# Fitting a minibinder to an RNA 2',3'-cyclic phosphodiesterase

The starting design is a 63-residue, three-helix minibinder modelled against RNA 2',3'-cyclic phosphodiesterase from Halobacillus. All structures and binding effects described here are predicted by computation, without experimental measurement.

Target sequence: MSSHYFIGIPIKSSVREKCASWQQELLHSMSYKVWTNPNDLHITLKFLGACTKKQIDEWAAQLTKIEALYSFSLKIGPAGTFGDKKRPRVFFVKVERQPLLLEMKNRIEEIGELLGFPREKRDYSPHITLAKKWQDGESPLYKGTDDFNDEIALKIDRFHIYKIHPRSKPKYEIVATFNLKEDGRWRNL

Starting binder: QEYDIEDKEAFVATARAAYEELGYDNEEEFERFAKDAFDMYKLYYPGSKTFTYEDLLAIGTFL

Computed backbone of the complex, before any changes:
Amino acid sequence: MSSHYFIGIPIKSSVREKCASWQQELLHSMSYKVWTNPNDLHITLKFLGACTKKQIDEWAAQLTKIEALYSFSLKIGPAGTFGDKKRPRVFFVKVERQPLLLEMKNRIEEIGELLGFPREKRDYSPHITLAKKWQDGESPLYKGTDDFNDEIALKIDRFHIYKIHPRSKPKYEIVATFNLKEDGRWRNL
Amino acid sequence: QEYDIEDKEAFVATARAAYEELGYDNEEEFERFAKDAFDMYKLYYPGSKTFTYEDLLAIGTFL
């Protein structure tokens, strides 16, 4: 029996609350069909597609190798949109292309190749989706997105394999967790 | 139910059913959804000759 999975970074509760506040502020002025449930907020690392339980176990075993990397911080923001500015398909928060994030992404792609999963060919554009699927009318959004230019620090210290439940709210179930090492430099107190 | 990936009418009909189950109703955006779903399917299931409704539903959830 196959289910559908992806690998992603969770959004910690304080940053999750900030993102949720942005969503609530804009909910009545931006005509999106889907507003991401705050418990589903994430940064995607790799979509896996349909996997058997055995394939997920193989992924989990290999992903423990990523736990040798140290945790790091990156910046998120500003908010932005993809698509037509009058009817933007996606409302998102930009994620810094921090070198350790890119190394983590590349190591995950190498594991995928080892396990027979295709390497992502598109350029990696890390982001947090806040809303998608524009409904009707024209958006005042292109003015509003300029108002959300805040940058927020996010500590990256873990990632998960997520199972996708299309008919649930929230939709994503954590099925494995991988913790990065703590940065030891602060220990010189 | 498995469908032949080369049966474009079956793919579009299946994508529409998934689109509607996800609660979407914008006809202007449906064609983009179907194209994006097909491109994502080909990217992540290279060499597969068939697709299922659950494949498209999960892809559409992630799109």

Residues belong to the binder unless marked as the target's. Met40 and Tyr44 in helix 2 join Ile59 and Phe62 in helix 3 around target Phe47. Helix 3 also lies against target His4, Ile164 and Pro166. Glu21 and Glu54 form salt bridges with target Arg167, while loop residue Tyr24 rests on target Lys33, Val34 and Lys133.

Each mutant is compared with the parent sequence, the best design up to that point.

## Mutant 1

Gly23Ile + Leu43Val + Gly60Tyr + Leu63Tyr is computed to be strongly unfavorable. In the parent sequence, the Gly23 backbone hydrogen-bonds to target Lys33, and the other positions only graze the target. The mutant has no reliable binding pose. Replacing glycines with bulky residues may cause crowding or backbone strain.

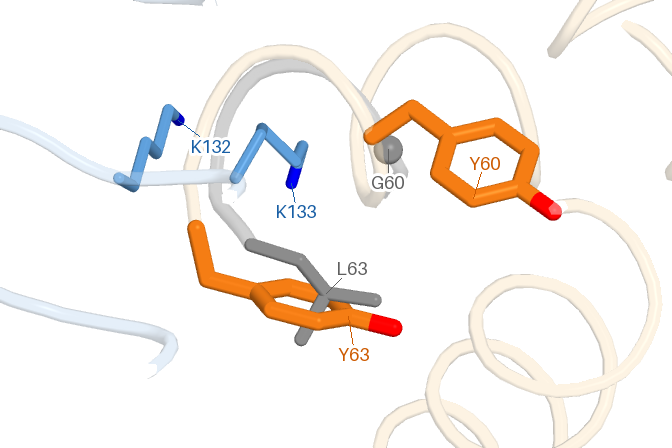
Leu63Tyr and Gly60Tyr near target Lys132 and Lys133, with old side chains gray, new ones orange and target residues blue. Throughout, dashed lines are the polar contacts of just the one model drawn; the text counts only contacts that most of the models share.

## Mutant 2

Tyr44Trp + Thr61Trp is also computed to be strongly unfavorable. Tyr44 ordinarily hydrogen-bonds to target Glu120 and Arg122, while Thr61 fits against target Ile164 and Tyr172. The larger indole rings may not fit, although the mutant's placement is too uncertain to tell.

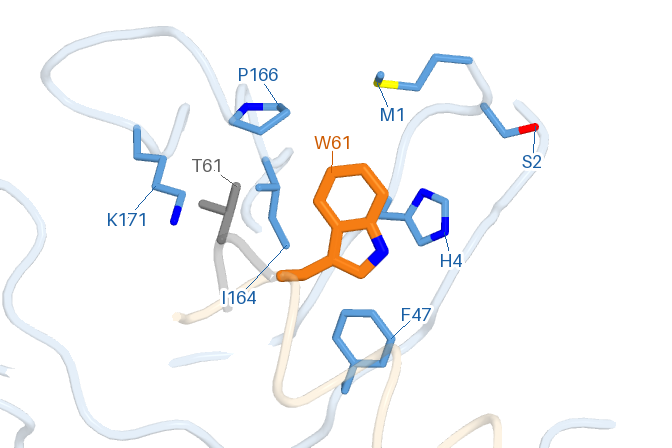
Thr61Trp with target His4, Phe47, Ile164, Pro166 and Lys171.

## Mutant 3

For Met40Leu + Ala58Tyr, the computed effect is strongly unfavorable. Met40 normally touches target Phe47, and Ala58 lies against target His4. No dependable pose emerges. A site occupied by a methyl group may lack room for tyrosine, but leucine could also contribute.

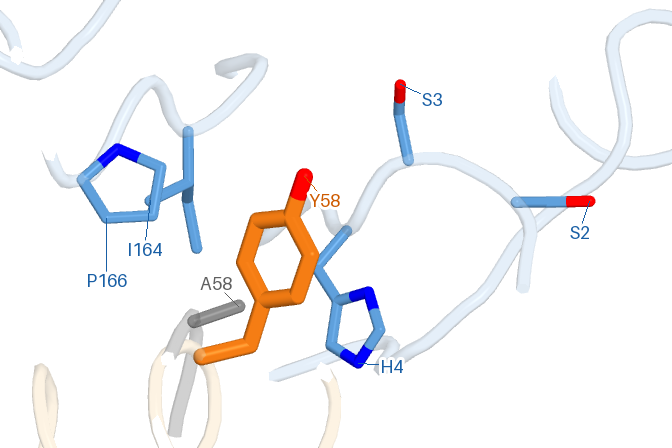
Ala58Tyr beside target His4, Ile164 and Pro166.

## Mutant 4

Leu43Gln + Tyr44Trp + Glu54Asp is computed to be unfavorable. Gln43 gains a hydrogen bond to target Glu120, Asp54 preserves the bridge to target Arg167, and Asp25 pairs with target Lys33. Trp44 contacts target Phe47 and Gly49 but loses tyrosine's hydrogen bonds, which may outweigh the gains.

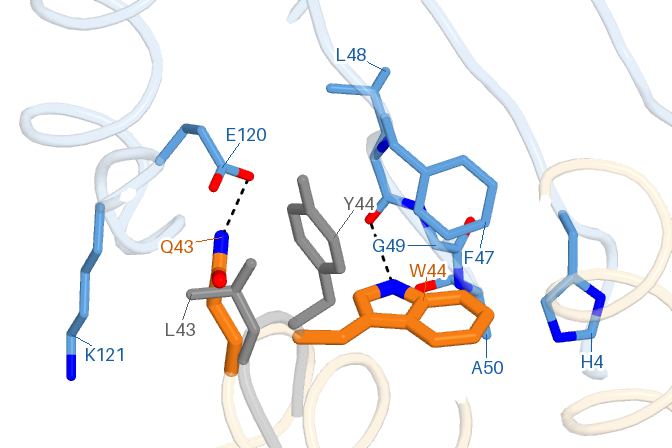
Tyr44Trp and Leu43Gln near target Phe47, Gly49 and Glu120.

## Mutant 5

Leu43Tyr + Tyr45Met + Ala58Lys is computed to be highly unfavorable. The substitutions remove Tyr45, a loop residue lying over target Gly49 and Ala50, and put a long, charged side chain where Ala58 meets target His4. The mutant cannot be placed with confidence, so the cause remains open.

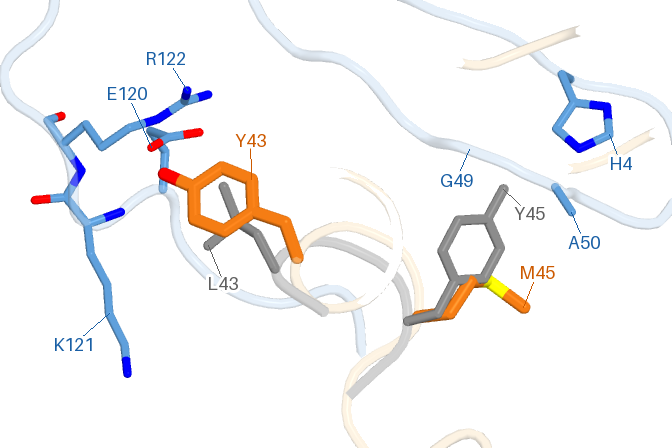
Leu43Tyr and Tyr45Met, overlaid on the parent sequence's pose, near target Gly49, Ala50 and Glu120.

## Mutant 6

Pro46Arg + Thr61Val is computed to be favorable. Arg46 retains proline's contact with target Pro118, adds target Phe117, and hydrogen-bonds to the backbone of target Leu48 and Ala50, while Tyr45 loses its own bond to that alanine. Arginine's reach and hydrogen-bond donors suit exposed backbone carbonyls.

Val61 keeps the backbone bond to target Lys132 and extends its packing to target Pro166 and Lys171. Exchanging a hydroxyl for a methyl plausibly suits this largely nonpolar patch. Either substitution could supply the gain, and both enter the parent sequence.

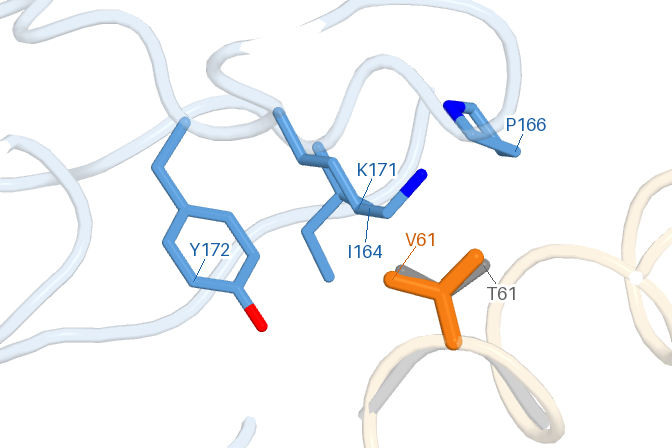
Thr61Val against target Ile164, Pro166, Lys171 and Tyr172.

## Mutant 7

Glu21His + Tyr53Arg + Val61Phe + Phe62Met is computed to be strongly unfavorable. It removes an acidic partner of target Arg167, puts a positive charge nearby, enlarges residue 61, and takes away the ring touching target Phe6, Thr44 and Phe47. Any of these could explain why no credible pose remains.

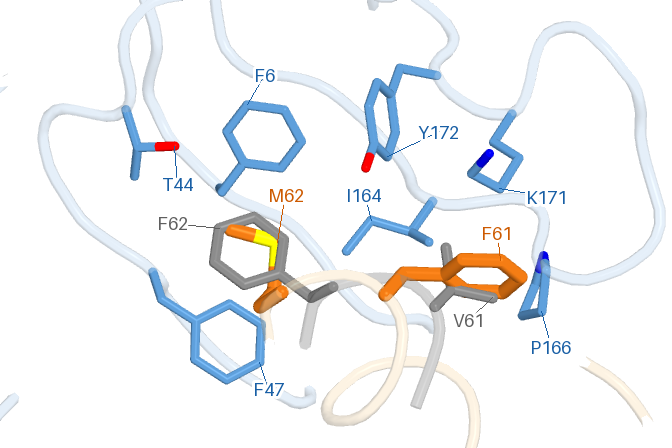
Val61Phe and Phe62Met among target Phe6, Thr44, Phe47, Ile164 and Tyr172.

## Mutant 8

The pair Met40Ile + Glu54His gives a strongly unfavorable computed result. Ile40 still touches target Phe47. His54 contacts target Met1, His4 and Pro166 but gives up the salt bridge to target Arg167. The added packing may be a poor exchange for complementary charge.

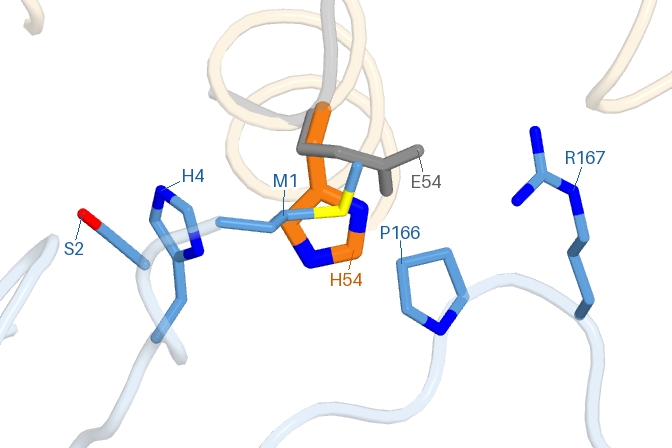
Glu54His near target Met1, His4, Pro166 and Arg167.

## Mutant 9

Tyr24His + Tyr44Leu + Tyr45Ala is computed to be strongly unfavorable. His24 meets target Lys33 in place of target Val34, and Ala45 makes no lasting contact. Leu44 still packs against target Phe47 but cannot hydrogen-bond to target Glu120. As with tryptophan, the missing tyrosine hydroxyl is a possible cause.

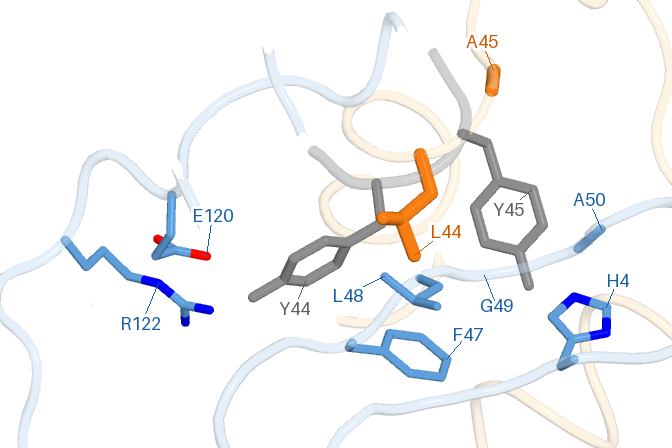
Tyr44Leu and Tyr45Ala near target Phe47, Gly49, Ala50 and Glu120.

## Mutant 10

Ala18Val + Gly60Ala is computed to be favorable and becomes the parent sequence. Residue 18, in helix 1, stays off the interface, and residue 60 still only brushes target Lys132. Ile59 regains contact with target Phe47 as Val61 leaves target Ile164. These shifts explain little, but alanine's greater helix propensity may steady helix 3.

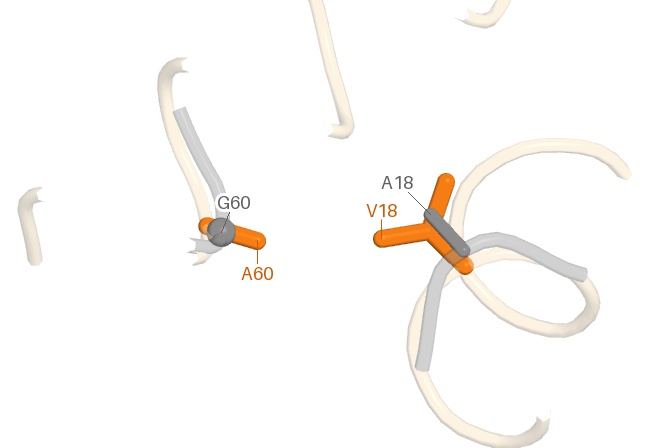
Gly60Ala and Ala18Val, with no target residue close enough to draw.

## Mutant 11

Phe33Tyr + Asp55Ala is computed to be unfavorable. Tyr33 makes no stable target contact, and Ala55 scarcely reaches target His4, to which aspartate hydrogen-bonds. Although Leu43 and Tyr44 gain contact with target Pro118, Arg46 loses its bonds to the target backbone and Ile59 leaves target Phe47. The cost may thus extend beyond the substituted sites.

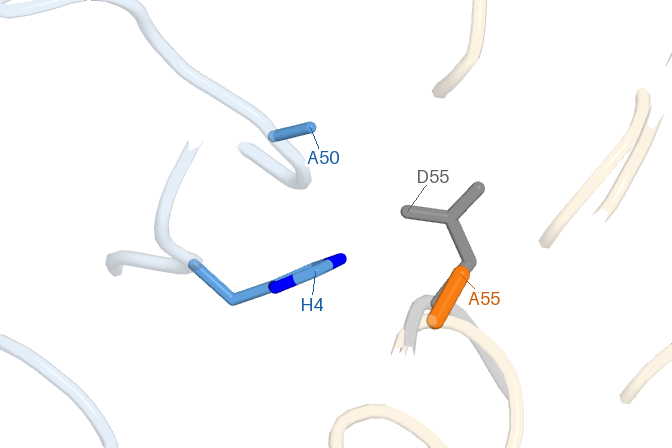
Asp55Ala beside target His4 and Ala50.

## Mutant 12

For Arg32Gln + Ala34Val + Tyr45Ser + Ser48Ala, the computed effect is favorable, and all four are carried forward. None of the new residues holds a steady target contact. Gln32 removes a positive charge near target Arg89, plausibly relieving repulsion. Ser45 gives up tyrosine's packing, so that ring is dispensable in this setting. Elsewhere, Glu54 gains packing with target Met1, Asp55 with target His4, and Phe62 with target Ile164.

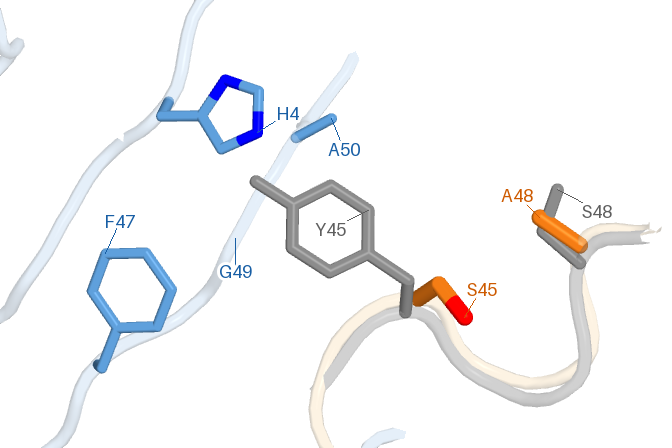
Tyr45Ser and Ser48Ala with target His4, Phe47, Gly49 and Ala50.

## Mutant 13

Leu22His + Glu29Asp is computed to be unfavorable. His22, like leucine, only skims target Lys33. Asp29 exchanges packing against target Arg89 for a salt bridge with target Arg87, and Phe62 loses target Thr44. Val61 gains packing, so the contacts give no clear explanation, but a new salt bridge evidently does not guarantee improvement.

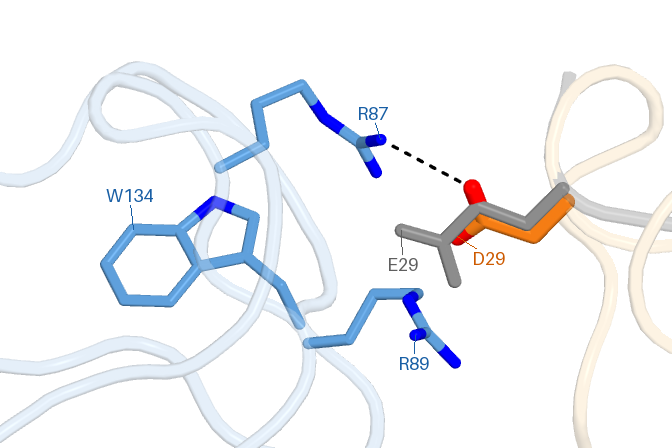
Glu29Asp near target Arg87, Arg89 and Trp134.

## Mutant 14

Leu22Ile + Phe33His + Met40Arg + Asp55Glu is computed to be strongly unfavorable. Ile22 reaches target Lys133 and Glu55 stays against target His4, while His33 has no steady contact. Arg40 loses methionine's packing on target Phe47, and Tyr24 leaves target Lys33 and Val34. A charged residue may be poorly suited to the nonpolar cluster around target Phe47.

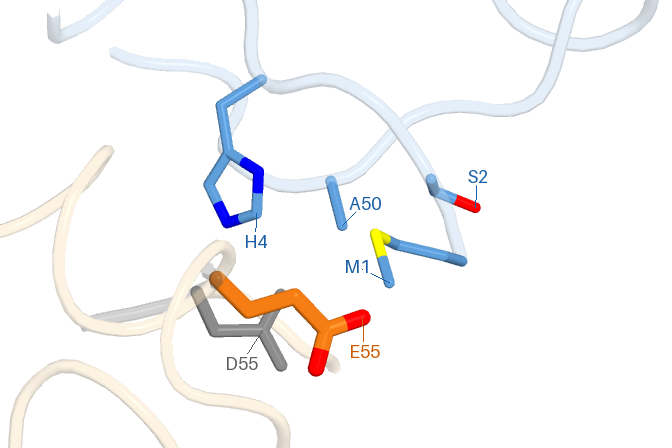
Asp55Glu near target Met1, Ser2, His4 and Ala50.

## Mutant 15

Though chemically conservative, Glu54Gln + Asp55Glu is computed to be strongly unfavorable. Gln54 still touches target Met1, but its neutral amide cannot form the salt bridge to target Arg167. Glu55 remains on target His4, while Ile59 loses target Phe47. The lost charge echoes mutant 8, although the longer side chain at 55 may share responsibility.

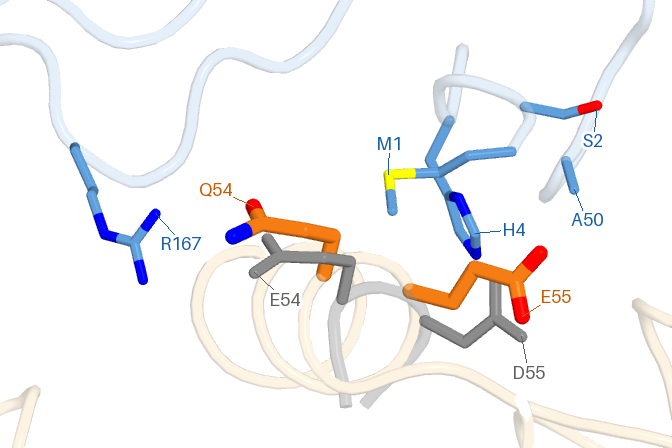
Glu54Gln and Asp55Glu beside target Met1, His4 and Arg167.

## Mutant 16

Thr14Val + Ala37Val + Tyr41Phe is computed to be favorable and gives a new parent sequence. These positions in helices 1 and 2 have no steady target contact before or after, and Glu29 loses its packing against target Arg89. The interface does not explain the gain. The more hydrophobic side chains may improve the binder's internal packing.

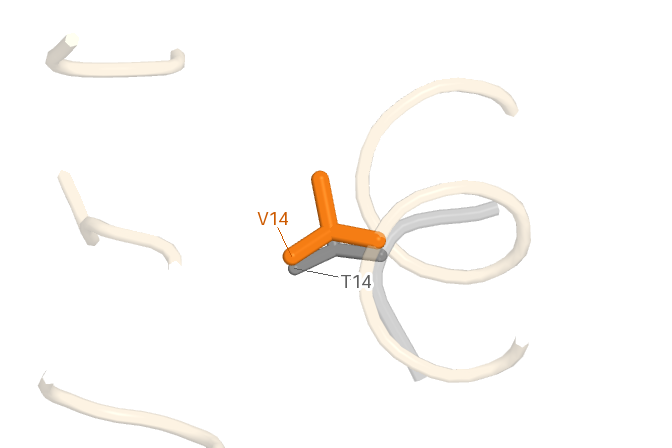
Thr14Val, with no target residue near enough to be shown.

## Mutant 17

The computed effect of Glu29Pro + Ala60Gly is unfavorable. Pro29 loses a marginal contact with target Arg89, and Gly60 only grazes target Lys133. Tyr24 leaves target Val34, and Phe62 leaves target Tyr172. Proline lacks a backbone amide hydrogen and glycine adds flexibility, so either could loosen its helix.

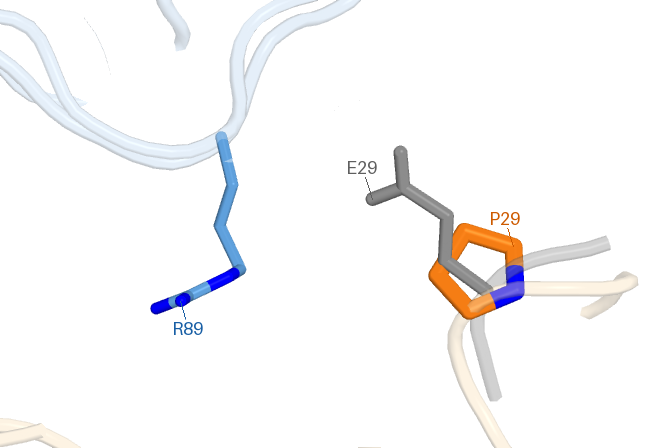
Glu29Pro beside target Arg89.

## What the target wants from a binder

The best design is mutant 16, which accumulates the substitutions of mutants 6, 10, 12 and 16. It is computed to be far more favorable than the starting design, with a confidently predicted interface.

Final binder: QEYDIEDKEAFVAVARAVYEELGYDNEEEFEQFVKDVFDMFKLYSRGAKTFTYEDLLAIAVFL

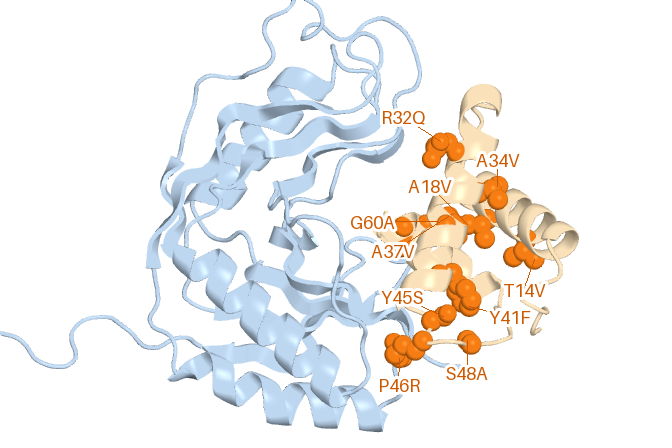
The final complex, with the target pale blue, the binder pale orange and side chains that differ from the start as orange spheres.

Because substitutions always come in groups, individual preferences are inferences. The predictions favor a hydrophobic cluster around target Phe47, formed by Met40, Tyr44, Ile59 and Phe62, with the Tyr44 hydroxyl bonding to target Glu120. Tyr24 supplies another aromatic contact, across target Lys33, Val34 and Lys133.

Along helix 3, they favor compact side chains: Asp55 and Ala58 against target His4, alanine at 60, and valine at 61 against target Pro166 and Lys171. Leu57 packs alongside on target Pro166 and Arg167. Acidic residues at 21 and 54 complement target Arg167, while arginine at 46 reaches the backbone of target Leu48 and Ala50. Away from the interface, modestly more hydrophobic residues accompany several gains.

The predictions disfavor bulky residues at 58, 60 and 61, replacing Tyr44, and losing the negative charge at 54. They also suggest avoiding positive charge at 40 or near target Arg89, and helix-weakening residues at 29 and 60.